Designing a nanobody against ribonuclease P protein component 4

An arginine on a helix marks this site on ribonuclease P protein component 4 from Halobacteria, offering both a charged tip and a long stem to pack against. Nearby lie more arginines and a set of strands bearing nonpolar side chains. All structures and binding effects described here are computed, not measured.

Target sequence: MSVAAERIERLHELARAAASDSDDERAREYVRLARRVAERNRLRLPRTFRRFTCDRCDRYLRPGTNARVRLQDGHVVITCDCGSHARYPYDNGAGDTEDEGSADENESETADRSRS

Starting nanobody: QVQLVESGGGMVQPGGSLRLSCAASGFDIDFYDLSWVRRAPGKGPEWVSTIEAFYGTTSYADSVKGRFTISRDNAKNTLYLQMNSLKPEDTALYYCTAELMKLDDPSDGGLSYWGQGTQVTVSS

Numbering is sequential along each chain and follows no antibody scheme. The arginine is target Arg51, which, with Arg47, faces the binder's CDR1 loop. CDR2 lies against target Phe52 and the loop from Tyr60 to Pro63, while CDR3 follows the target strand from Val69 to Leu71. Each design is made from the running best, initially the starting nanobody, and compared with it.

Design 1. Q: What does Asp30Ile do in CDR1? A: The predicted effect is negative. Binder Asp30 forms salt bridges with target Arg47 and Arg51 and rests against Phe52. With isoleucine there, the nanobody has no reliable placement. A nonpolar side chain cannot pair with either arginine, which probably explains the loss.

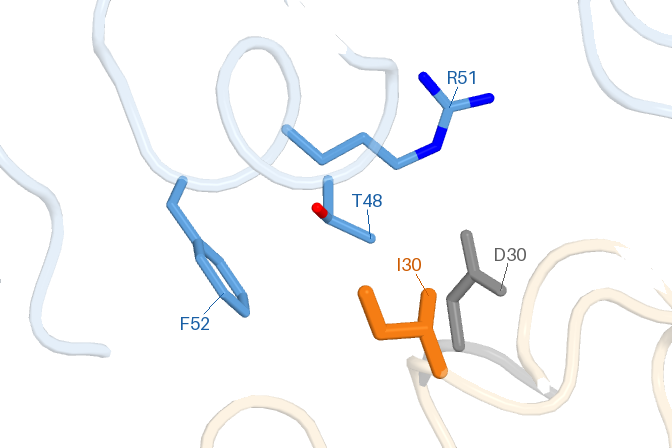
Asp30Ile near target Thr48, Arg51 and Phe52, with the old binder overlaid on the new pose, the old side chain gray, the new one orange and target residues blue. Only one of the repeated predictions is pictured each time, with dashes for its possible hydrogen bonds; only those that persist from model to model count as bonds in the text.

Design 2. Q: How does Met101His/Lys102Asp/Leu111Tyr fare in CDR3? A: It scores about level with the running best and is not kept. Binder Met101 lies against target Pro63 and Val69, whereas histidine only grazes Val69. Asp102 reaches target Arg70 and hydrogen-bonds to the Leu71 backbone, where lysine has no steady partner. Tyr111 adds a hydrogen bond to the existing contact with target Tyr90, but binder Leu103 loses target Leu71. Gains and losses may cancel.

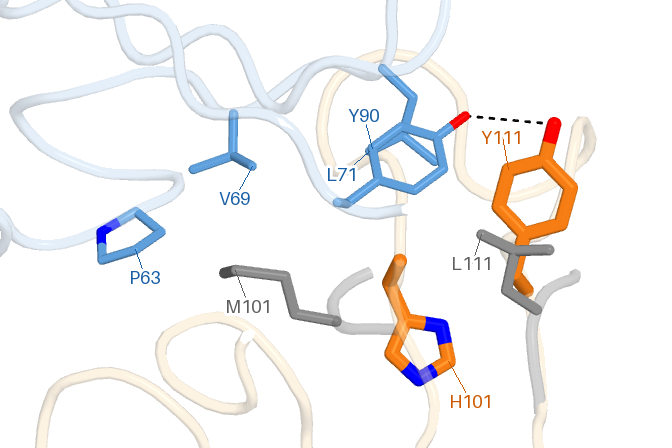
Leu111Tyr and Met101His with target Pro63, Val69, Leu71 and Tyr90.

Design 3. Q: What follows from Gly26Leu/Asp104Ser/Leu111Ile, spanning CDR1 and CDR3? A: The modelled interface improves, and this becomes the running best. Binder position 26 trades a backbone hydrogen bond with target Asn92 for packing against Gly93 and Ala94. Ser104 keeps the backbone pairing with target Val69, adds a hydrogen bond to that backbone and touches Arg68. Ile111 retains target Tyr90 and also reaches Leu71. A small hydroxyl group plausibly suits the strand's exposed backbone, but no swap can be credited individually.

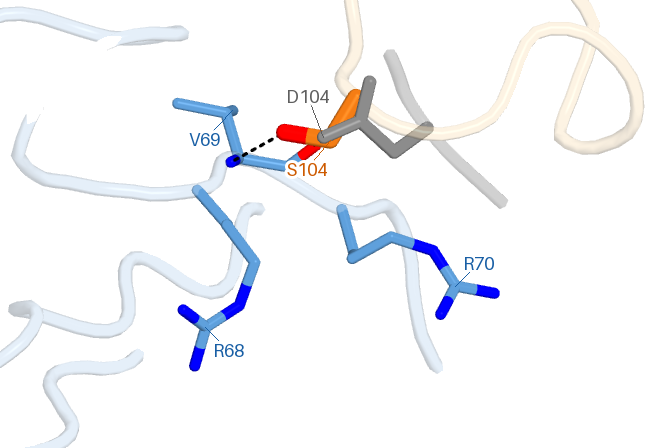
Asp104Ser beside target Arg68, Val69 and Arg70.

Design 4. Q: What happens with Leu26His/Phe54Leu/Tyr55Glu, in CDR1 and CDR2? A: The design is predicted to bind far worse, and its pose is uncertain. In the running best, Leu26 meets target Gly93 and Ala94, Phe54 nestles against target Phe52, Leu61 and Pro63, and Tyr55 covers target Ala19, Ser20 and Arg62. Removing both CDR2 rings may strip away too much packing, although His26 could contribute.

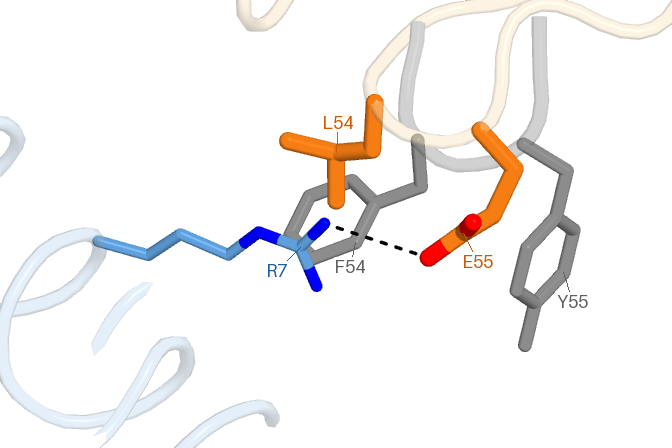
Phe54Leu and Tyr55Glu with target Arg7, the old binder overlaid on the new pose.

Design 5. Q: How does Asp30Leu compare in CDR1? A: It scores far below the running best, with no dependable pose. Leucine is close to aspartate in size and branching but offers no charge to target Arg47 and Arg51. Together with the isoleucine result, this suggests that nonpolar contact near target Phe52 cannot replace the salt bridges.

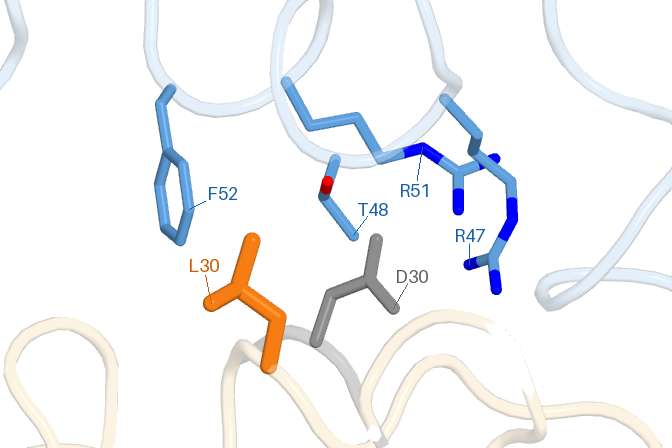
Asp30Leu with target Arg47, Thr48, Arg51 and Phe52.

Design 6. Q: What is the effect of Asp28Gly/Leu103Glu/Asp108Glu? A: The combination is expected to hurt greatly, and no trustworthy pose emerges. Beforehand, CDR1 Asp28 pairs with target Arg47 and Arg51, CDR3 Leu103 sits against target Val69 and Leu71, and CDR3 Asp108 engages target Arg70 and the Leu71 backbone. Deleting one charge, putting another on a nonpolar patch and lengthening an acid could each be costly.

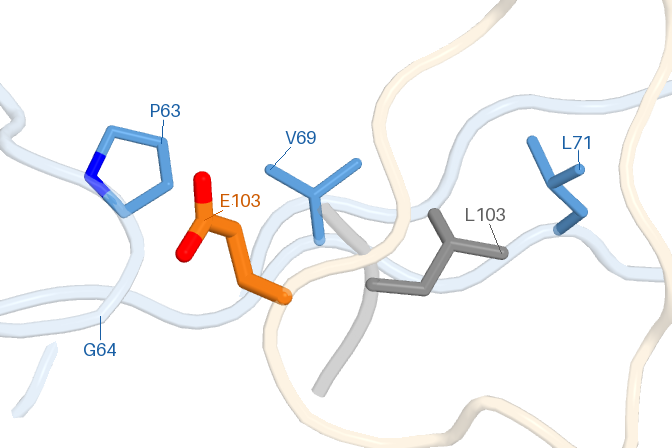
Leu103Glu with target Pro63, Gly64, Val69 and Leu71.

Design 7. Q: Where does Tyr32Trp/Tyr55Phe/Ile111Trp, one swap in each CDR, land? A: It scores below the running best. Binder Trp32 presses against target Tyr90, which Tyr32 only brushes. Phe55 keeps the tyrosine's partners and adds target Arg16 and Tyr60. Trp111 holds target Tyr90 but loses Leu71, and binder Asp108 loses its hydrogen bond to that leucine. The added bulk may disturb CDR3, though this design cannot separate the swaps.

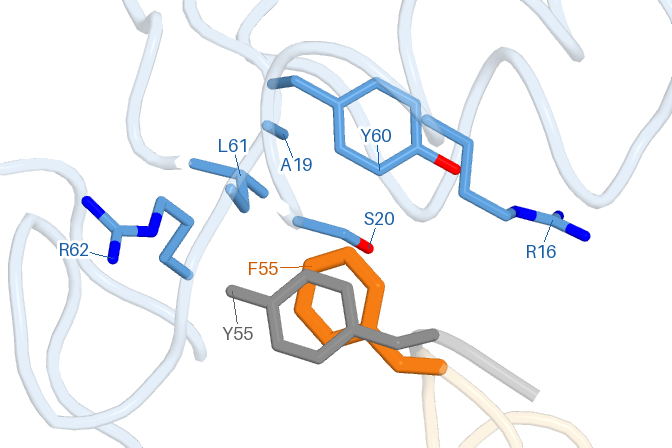
Tyr55Phe among target Arg16, Ala19, Ser20, Tyr60 and Arg62.

Design 8. Q: What does Phe31Leu do in CDR1? A: The modelled interface deteriorates sharply. Binder Phe31 spans target Arg51, Phe52, Val76, Ile78 and Tyr88, while leucine reaches only Val76 and Tyr88. Both side chains are hydrophobic, so this spot between helix and strands seems to need the breadth of a flat ring.

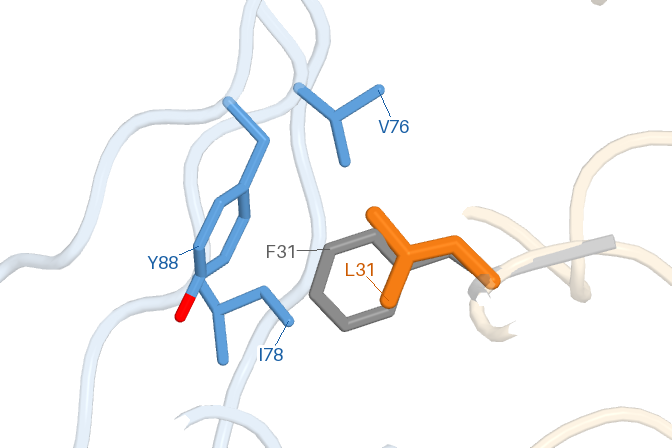
Phe31Leu with target Val76, Ile78 and Tyr88, the old binder overlaid on the new pose.

Design 9. Q: How does Asp28Trp fare in CDR1? A: The predicted effect is strongly negative. Binder Asp28 forms salt bridges with target Arg47 and Arg51, and the tryptophan version cannot be placed with confidence. Aromatic rings can stack on arginine, but here that seems no substitute for a small acid.

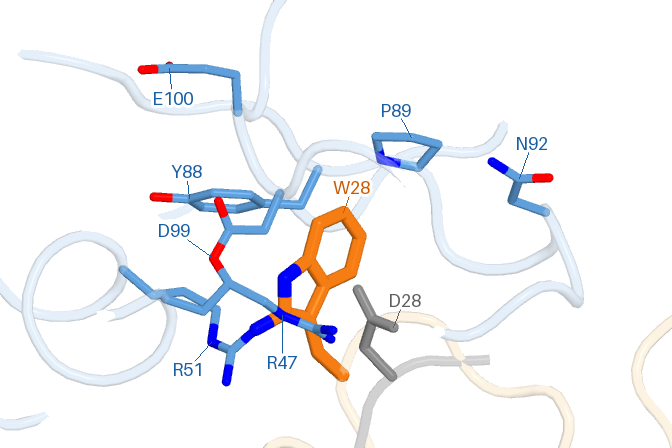
Asp28Trp with target residues including Arg47, Arg51, Tyr88 and Pro89.

Design 10. Q: What comes of Leu26Gln in CDR1? A: The predicted effect is roughly neutral, so leucine stays. Glutamine gives up the packing against target Gly93 and Ala94 and restores the backbone hydrogen bond with Asn92 seen for glycine. Leucine therefore looks dispensable, hinting that the gain in design 3 owes more to its CDR3 swaps.

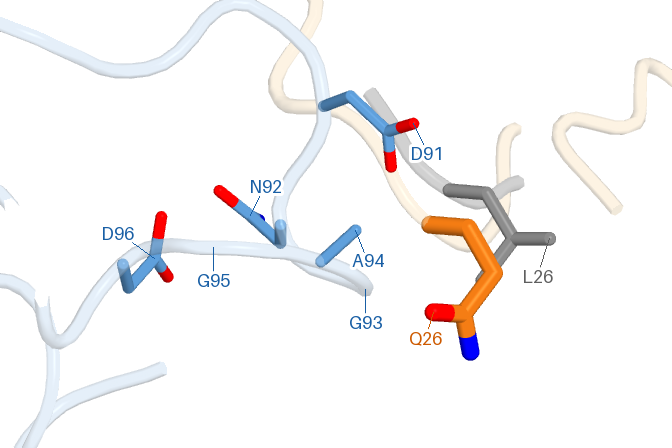
Leu26Gln beside the target stretch from Asp91 to Asp96.

Design 11. Q: What happens with Phe27Trp in CDR1? A: The nanobody is predicted to bind much worse. Binder Phe27 only skims target Tyr90, whereas tryptophan contacts Arg51, Tyr88, Pro89 and Tyr90 and hydrogen-bonds to the Pro89 backbone. However, the pose shifts: binder Asp28 loses its salt bridge with target Arg47, and Asp30 loses those with Arg47 and Arg51. The new contacts apparently displace more valuable ones.

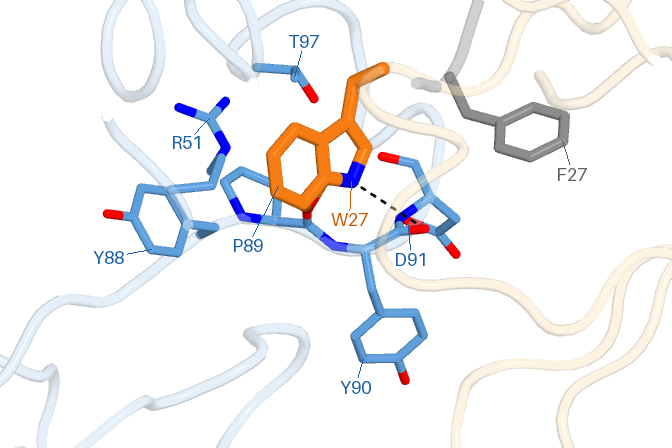
Phe27Trp with target Arg51, Tyr88, Pro89 and Tyr90, the old binder overlaid on the new pose.

Design 12. Q: How does Asp30Glu compare in CDR1? A: It scores far below the running best and yields no credible pose. Glutamate keeps the charge that pairs with target Arg47 and Arg51 but carries it one carbon farther out. Since isoleucine and leucine also lose ground, this position probably needs both negative charge and short reach.

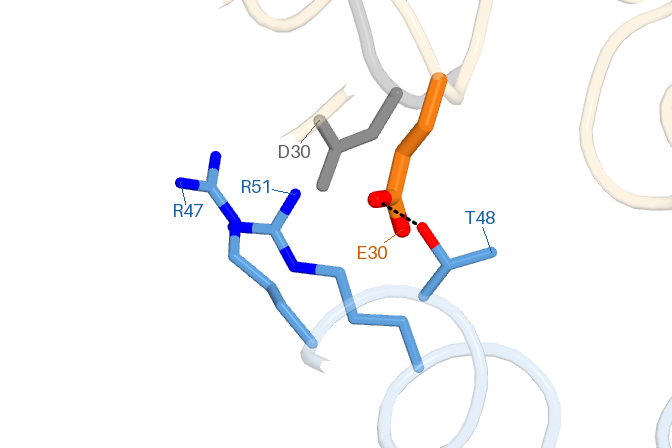
Asp30Glu with target Arg47, Thr48 and Arg51, the old binder overlaid on the new pose.

Design 13. Q: What follows from Asp28Asn/Tyr32Phe/Phe54Gly, in CDR1 and CDR2? A: The modelled interface deteriorates. Binder Asn28 makes a backbone hydrogen bond with target Tyr90 in place of the arginine salt bridges, and Phe32 meets Tyr90 more fully than tyrosine does. Gly54 makes only glancing contacts, losing the ring's packing against target Phe52, Leu61 and Pro63. The missing charge, the missing ring or both could be responsible.

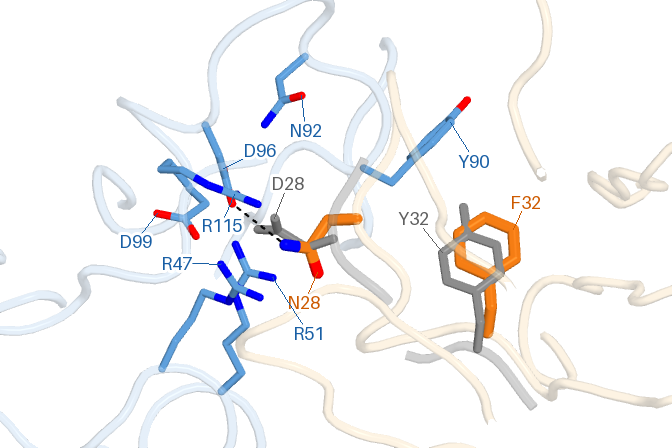
Asp28Asn and Tyr32Phe with target residues including Arg47, Arg51 and Tyr90.

Design 14. Q: What is the effect of Leu26Tyr/Phe54Glu/Ile111Thr, across all three CDRs? A: These swaps are expected to hurt. The nanobody adopts a different pose, in which all three positions change partners. Tyr26 makes a backbone hydrogen bond to target Arg26, Glu54 pairs with target Arg7 and Arg40, and Thr111 hydrogen-bonds to target Glu29. Polar groups at 54 and 111 may be poorly suited to the largely nonpolar patches those positions otherwise cover.

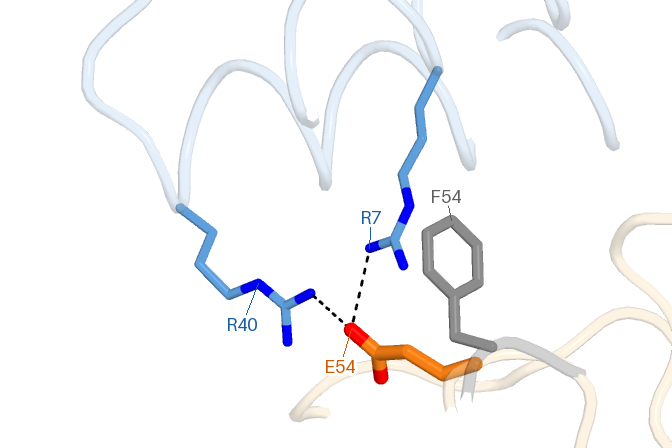
Phe54Glu with target Arg7 and Arg40, the old binder overlaid on the new pose.

Design 15. Q: Where does Asp28Lys/Tyr55Trp/Leu103Ile land? A: It is predicted to bind far worse, with no settled placement. Lysine puts a positive charge where CDR1 pairs with target Arg47 and Arg51, so repulsion is a plausible cause. A larger CDR2 ring near target Ala19, Ser20 and Arg62, or altered CDR3 branching against Val69 and Leu71, may also matter.

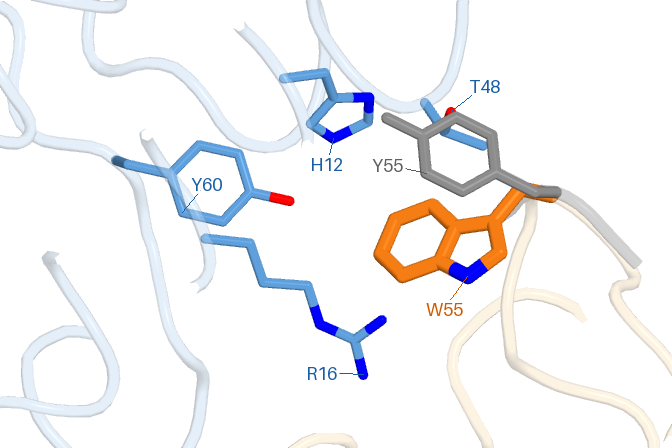
Tyr55Trp with target His12, Arg16, Thr48 and Tyr60, the old binder overlaid on the new pose.

Design 16. Q: How does Phe27Val/Asp108Trp/Ile111Phe fare in CDR1 and CDR3? A: The predicted effect is negative. Binder Val27, like phenylalanine, only brushes target Tyr90. Trp108 still lies against target Leu71 but loses the hydrogen bond to its backbone and the salt bridge with Arg70. Phe111 has no lasting contact, whereas isoleucine touches target Leu71 and Tyr90. The CDR3 losses offer the likeliest explanation, though none is tested alone.

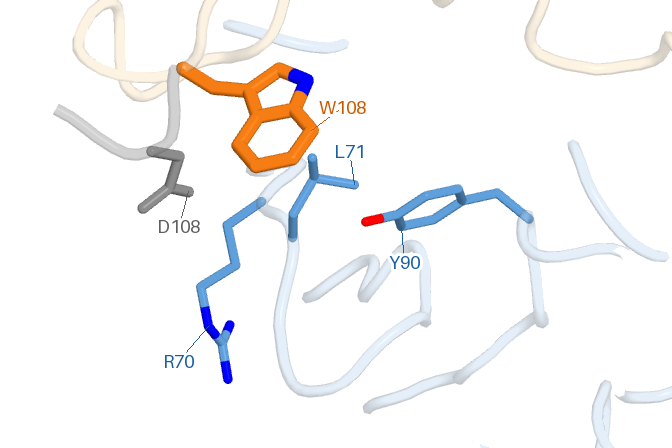
Asp108Trp with target Arg70, Leu71 and Tyr90.

Design 17. Q: What does Tyr55Phe do by itself in CDR2? A: It scores above the running best and is carried forward. The ring keeps target Ala19, Ser20 and Arg62 and gains Arg16 and Tyr60. Shedding the hydroxyl may let it settle more snugly between helix and loop. Design 7 includes this swap on the same background, so its decline points to one or both tryptophans.

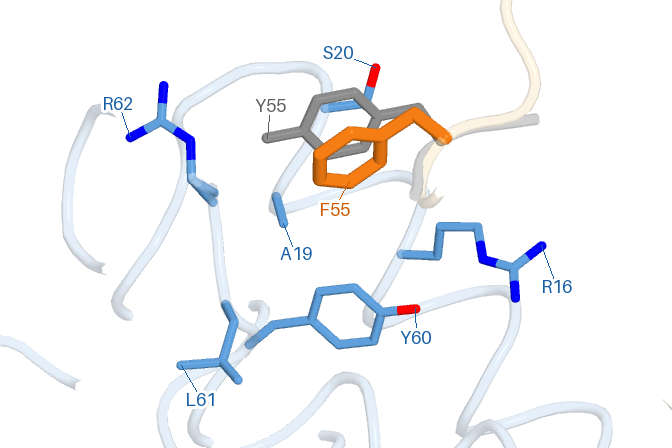
Tyr55Phe among target Arg16, Ala19, Ser20, Tyr60 and Arg62.

Design 18. Q: What does Asp28Gly do by itself in CDR1? A: It is expected to hurt severely, and the pose becomes unreliable. Glycine removes the side chain that pairs with target Arg47 and Arg51 and may also loosen the loop. Every design replacing binder Asp28 falls behind, consistent with a need for its charge.

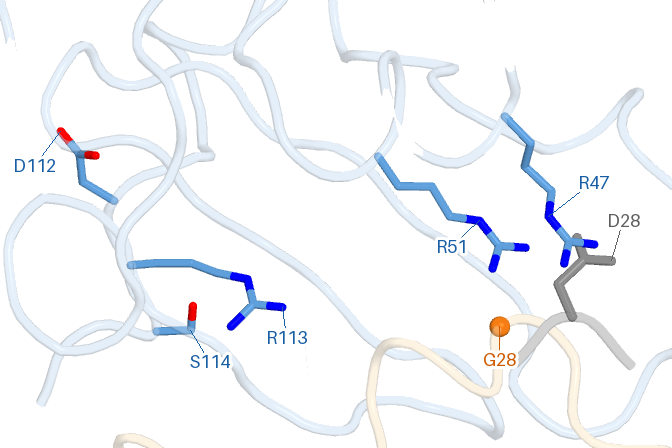
Asp28Gly with target residues including Arg47 and Arg51.

The overall best is design 17, which carries Gly26Leu/Tyr55Phe/Asp104Ser/Leu111Ile. It is predicted to bind far better than the starting nanobody, with moderate confidence in the modelled interface.

Final sequence: QVQLVESGGGMVQPGGSLRLSCAASLFDIDFYDLSWVRRAPGKGPEWVSTIEAFFGTTSYADSVKGRFTISRDNAKNTLYLQMNSLKPEDTALYYCTAELMKLSDPSDGGISYWGQGTQVTVSS

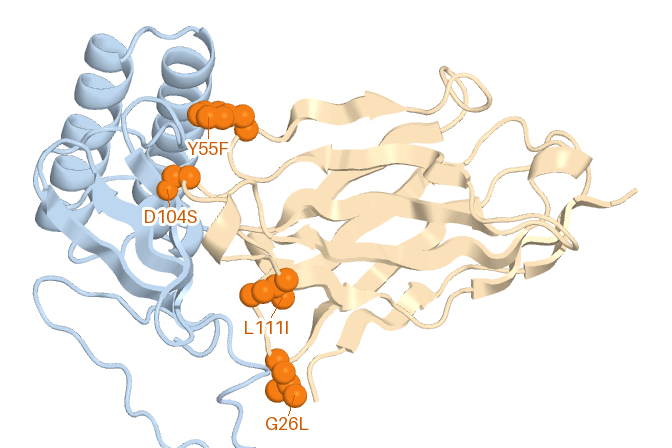
The whole final complex, with the target pale blue, the binder pale orange and side chains that differ from the start as orange spheres.

What does this target want from a binder? The predictions favor aspartates at binder positions 28 and 30, facing target Arg47 and Arg51, and a phenylalanine at 31 that reaches from that helix to Val76, Ile78 and Tyr88. In CDR2 they prefer phenylalanine to tyrosine at 55. Single swaps support all four choices. A ring at 54, against target Phe52, Leu61 and Pro63, also appears useful, though it is only ever changed alongside other residues.

In CDR3, where the evidence likewise comes from combined swaps, the favored design places nonpolar Leu100, Met101, Leu103 and Ile111 over target Pro63, Val69, Leu71 and Tyr90. Its Ser104 hydrogen-bonds to the target strand's backbone, while its Asp105 and Asp108 pair with target Arg70.

The predictions argue against replacing either of the aspartates at 28 and 30, even with glutamate at 30, and against shrinking Phe31 or enlarging Phe27. More tentatively, they disfavor acids in place of the CDR2 rings and bulky aromatics at 108 or 111, although a design with Tyr111 holds level. Position 26 accepts leucine or glutamine about equally. Extra contact appears worthwhile only when it leaves the salt bridges to target Arg47 and Arg51 intact.